Mutations in a nanobody directed at a bacterial pyrophosphokinase

A helical histidine, able both to pack against other rings and to form hydrogen bonds, was the most distinctive residue of the site, which also held acidic and aliphatic side chains. The target was 2-amino-4-hydroxy-6-hydroxymethyldihydropteridine pyrophosphokinase from Rhodospirillales, and the binder was a nanobody (VHH).

Target sequence: MVRVYLALGGNLGDRHLSLETAIDRLQEHVVIDQQSGIYETAPMYVADQPAFLNMVVSGVTDLTPLALLDFLKRLESEIGRVPSVVNGPRQIDLDILFFGDTVLNSERLTLPHPRIAERAFVLVPLCDIAPDLIGPTEPLSISQLLAQVPGRDTVQPCV

Starting nanobody: QVQLQESGGGLVQAGGSLRLSCAASGTSFRIYVMGWYRQAPGKEREFVATIRLSGRTKYADSVKGRFTISRDNAKNTVYLQMNSLKPEDTAVYYCAVSLRILVNLRGEFDYWGQGTQVTVSS

All structures and changes in binding were computed, not measured. Residues are numbered sequentially along each chain, not by an antibody scheme. Each candidate was made from, and compared with, the best design so far, called the template.

In the starting model, the binder's Phe29, Arg30 and Tyr32 in CDR1 together contacted target Asp14, His16, Ile38, Cys158 and Val159. In CDR2, Arg52, Leu53, Ser54 and Arg56 lay along target His16, Glu20 and Asp24. In CDR3, Ile101 and Leu102 covered a hydrophobic patch and made backbone hydrogen bonds with target Gln35.

(1) The S54Y mutation in CDR2 gave a poorer predicted binder. Ser54 had made two hydrogen bonds to target Glu20, one involving backbone, whereas the tyrosine candidate could not be placed with confidence. Although both side chains carry a hydroxyl, tyrosine holds it much farther out, probably too far to reproduce that arrangement.

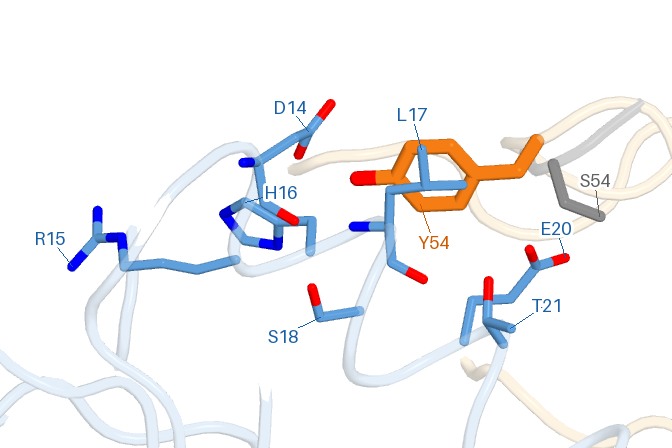
S54Y laid onto the template's pose, with the old side chain in gray, the new one in orange, and target residues including His16, Leu17 and Glu20 in blue. Here and below, any dashes link polar atoms that lie close in one sampled model; the text counts only contacts that most of the models share.

(2) R30Y, in CDR1, was predicted to be beneficial and became the template. Arg30 had formed a salt bridge with target Asp14 and rested against target His16, and tyrosine kept only the histidine contact. The salt bridge was evidently dispensable, perhaps because an aromatic ring suits the imidazole better than a flexible, charged chain does.

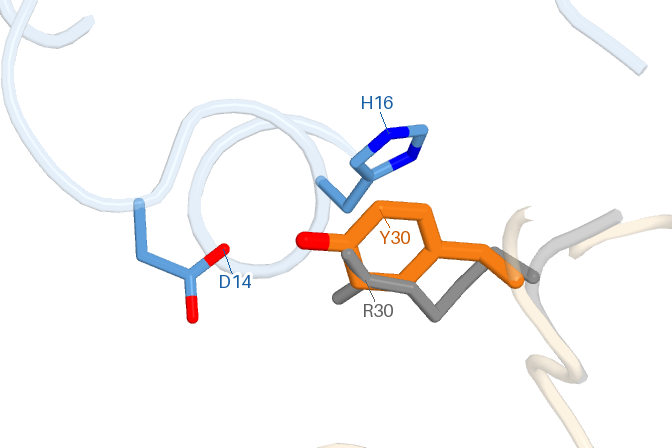
R30Y with target Asp14 and His16.

(3) The Y32Q candidate, altered in CDR1, scored far below the template. Tyr32 had hydrogen-bonded to target His16 while packing against both that residue and target Ile38; with glutamine, no reliable pose emerged. An amide can form hydrogen bonds, but it probably could not replace the ring's reach and packing surface.

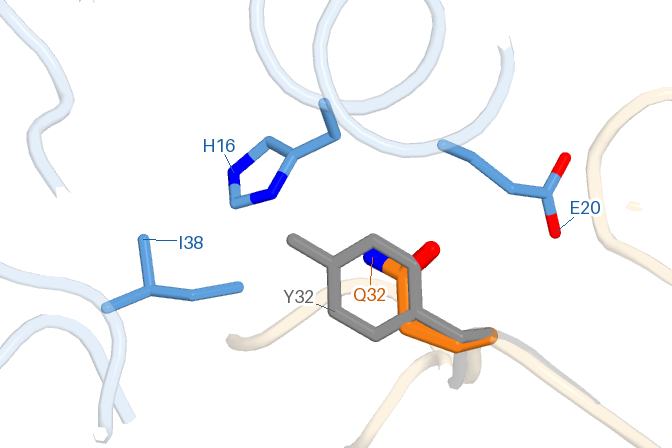
Y32Q laid onto the template's pose, with target His16, Glu20 and Ile38.

(4) R100K, in CDR3, was predicted to be neutral and was not kept. Arg100 had lain against target Gln35, which lysine only grazed. That packing therefore seemed to contribute little, although the role of the positive charge, common to both residues, went untested.

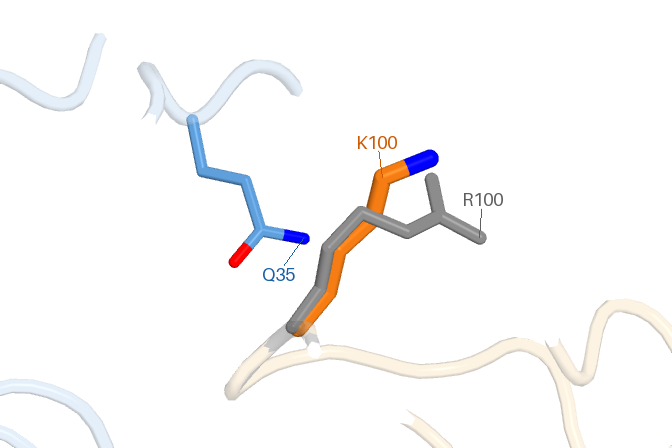
R100K beside target Gln35.

(5) K58E, in CDR2, was expected to enhance affinity and was carried forward. Neither lysine nor glutamate made a lasting contact with the target, so the contacts did not explain the gain from this charge reversal.

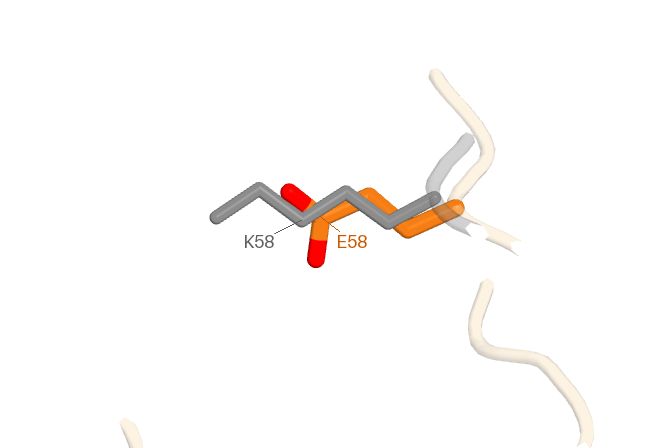
K58E, with no target residue close enough to be drawn.

(6) Y32W gave a much poorer predicted binder. Tyrosine had engaged target His16 and Ile38, but the tryptophan candidate had no dependable binding geometry. Aromatic character alone appeared insufficient, possibly because the indole is bulkier and lacks the phenolic hydroxyl.

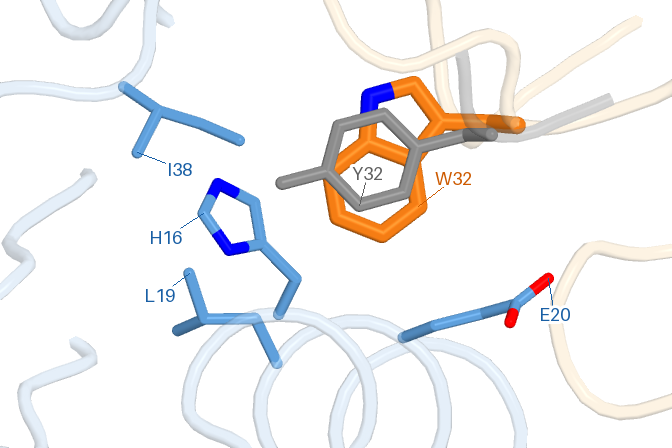
Y32W with target His16, Leu19, Glu20 and Ile38.

(7) F29G, in CDR1, was expected to reduce affinity. In this template Phe29 only brushed target Val159, and glycine made similarly faint contact with target Cys158 and Val159. These contacts did not account for the loss, though the phenyl ring may have supported the shape of its own loop.

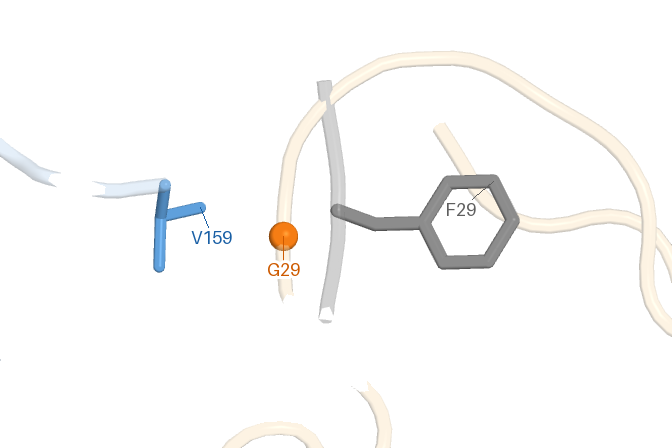
F29G near target Val159.

(8) The R52K candidate, altered in CDR2, scored above the template and replaced it. Arg52 had bridged to target Asp24 in the starting model, but by this stage it only packed against target Glu20. Lysine packed against both acids and formed a salt bridge with Asp24. Since the charge was unchanged, the gain plausibly came from a better fit of its compact ammonium group.

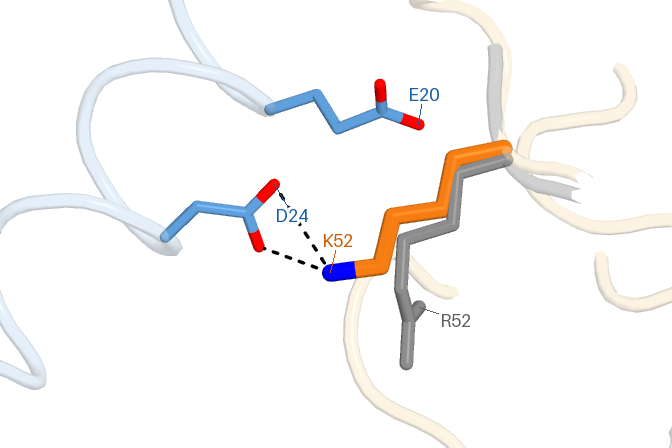
R52K with target Glu20 and Asp24.

(9) S54Y, made now in the updated template, was predicted to be strongly deleterious. Ser54 had still held both hydrogen bonds to target Glu20, and tyrosine again left the pose uncertain. The intervening mutations had apparently done nothing to accommodate a large ring here.

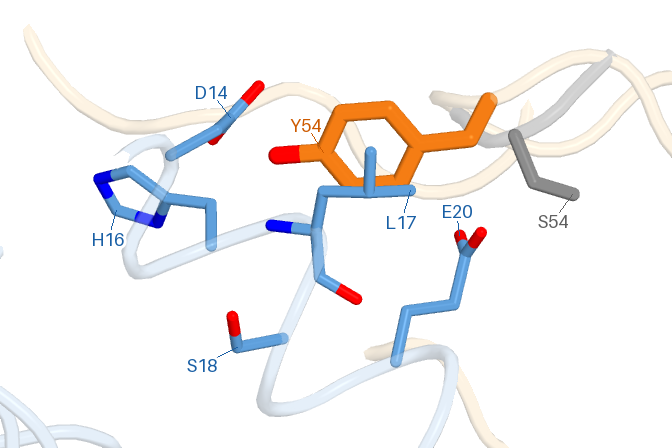
S54Y laid onto the template's pose, with target residues including His16, Leu17 and Glu20.

(10) The S28R candidate, altered in CDR1, scored about level with the template and was not adopted. Serine and arginine each made only glancing contact with target Val159. The position seemed to lie at the rim of the interface, where the longer, charged side chain found no new partner.

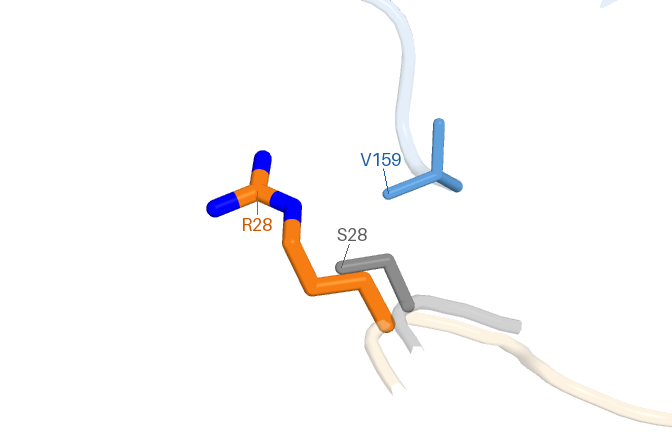
S28R near target Val159.

(11) L102D, in CDR3, was expected to hurt binding severely. Leu102 had packed against target Ile23, Ile32 and Gln35 and made a backbone hydrogen bond with the last of these. Aspartate retained only a marginal contact with Gln35. A carboxylate is costly to strip of water, and this largely aliphatic surface probably offered little in return.

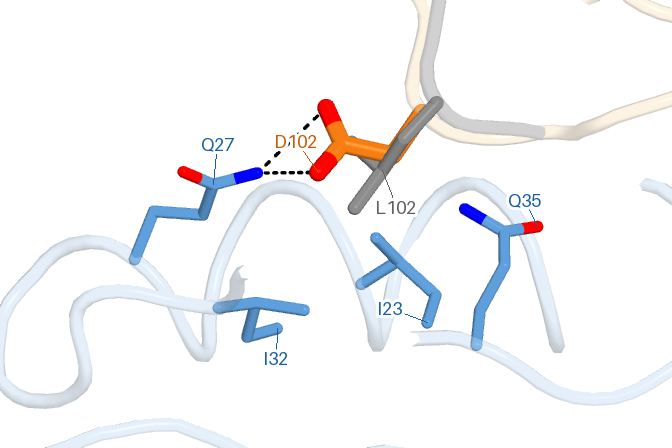
L102D with target Ile23, Gln27, Ile32 and Gln35.

(12) L102V was predicted to be neutral, and the template kept leucine. Valine lost the packing against target Ile23 and Ile32 but preserved both the packing and the backbone hydrogen bond with target Gln35. Set beside the aspartate result, this suggested that staying nonpolar and engaged with Gln35 mattered more than reaching the two isoleucines.

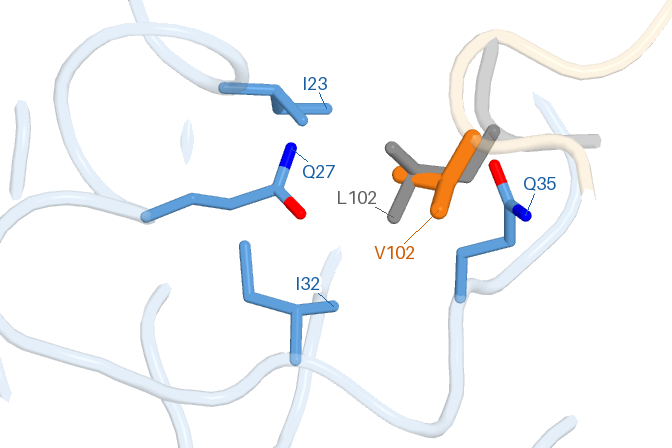
L102V with target Ile23, Gln27, Ile32 and Gln35.

(13) The F29L candidate scored below the template. Leucine, like phenylalanine, scarcely reached target Val159, so the contacts again offered no explanation. With glycine and leucine both disfavored, the size or shape of the ring may have mattered within the nanobody itself.

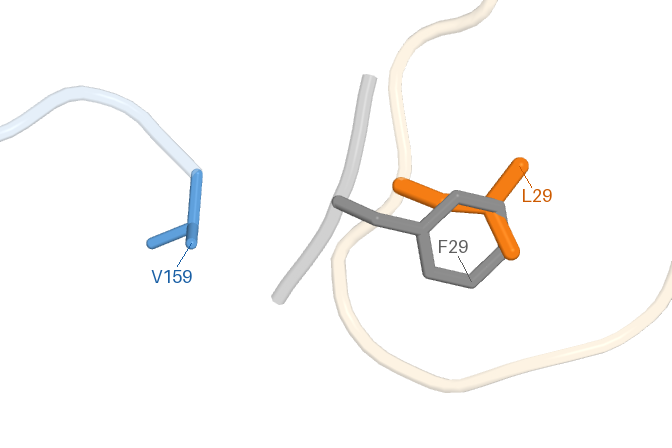
F29L near target Val159.

(14) L53H, in CDR2, was expected to reduce affinity greatly. Leu53 had sat against target His16 and Leu17 and formed a backbone hydrogen bond with target Glu20. Histidine lost these interactions and merely skimmed target Asp14 and Glu20. Its flat, polar ring probably fitted this face of the helix less well than a branched hydrocarbon.

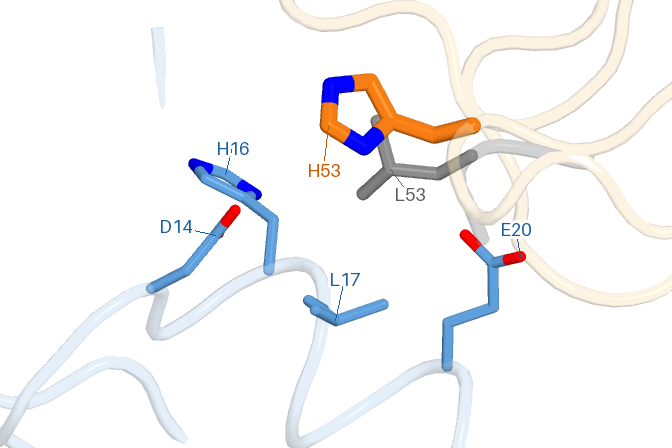
L53H with target Asp14, His16, Leu17 and Glu20.

(15) Y32W, introduced this time alongside the binder's Lys52, scored far below the template. Tyr32 had maintained its hydrogen bond to target His16 and its packing against His16 and Ile38, while tryptophan once more yielded no trustworthy pose. The same result in two templates pointed to a local requirement for tyrosine's shape or hydroxyl.

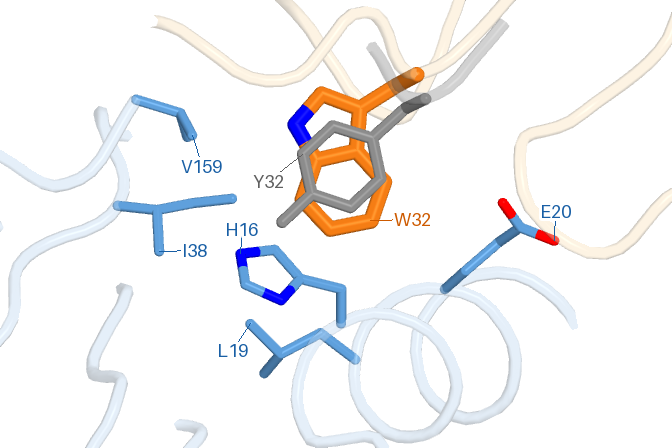
Y32W with target His16, Leu19, Glu20, Ile38 and Val159.

(16) K52S gave a far poorer predicted binder. Lysine's salt bridge with target Asp24 and its packing against target Glu20 and Asp24 gave way to a faint contact with Glu20. Serine is both shorter and uncharged, so the loss could have reflected reach, charge or both.

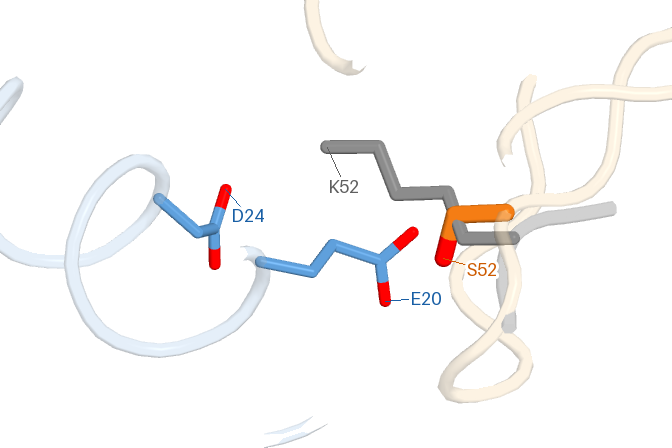
K52S with target Glu20 and Asp24.

The best design overall was candidate 8, which carried R30Y, K58E and R52K. It scored far above the starting nanobody, and its interface was predicted with confidence.

Final nanobody: QVQLQESGGGLVQAGGSLRLSCAASGTSFYIYVMGWYRQAPGKEREFVATIKLSGRTEYADSVKGRFTISRDNAKNTVYLQMNSLKPEDTAVYYCAVSLRILVNLRGEFDYWGQGTQVTVSS

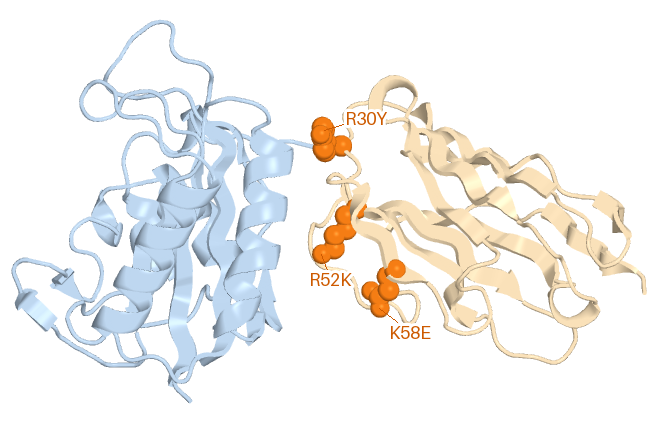
The whole final complex, with the target in pale blue, the binder in pale orange and the side chains that differ from the start as orange spheres.

Taken together, the predictions favored a binder that surrounded target His16 with Tyr30, Tyr32 and Leu53. Tyrosine was preferred to arginine at binder position 30, even at the cost of a salt bridge. Against target Glu20 and Asp24, the models favored a small hydrogen-bonding serine at position 54 and a long, positive side chain at 52, with lysine ahead of arginine.

The hydrophobic patch was served by aliphatic residues in CDR3. Ile101 contacted target Leu19, Glu20, Ile23, Ile38 and Met55, although no mutation tested its contribution, and position 102 accepted leucine or valine, both of which kept the backbone hydrogen bond with target Gln35. The binder's Phe29 and Glu58 were preferred for reasons the contacts did not reveal, while positions 28 and 100 each tolerated the one substitution tried. In the binder, the predictions argued against glycine or leucine at 29, glutamine or tryptophan at 32, serine at 52, histidine at 53, tyrosine at 54 and aspartate at 102.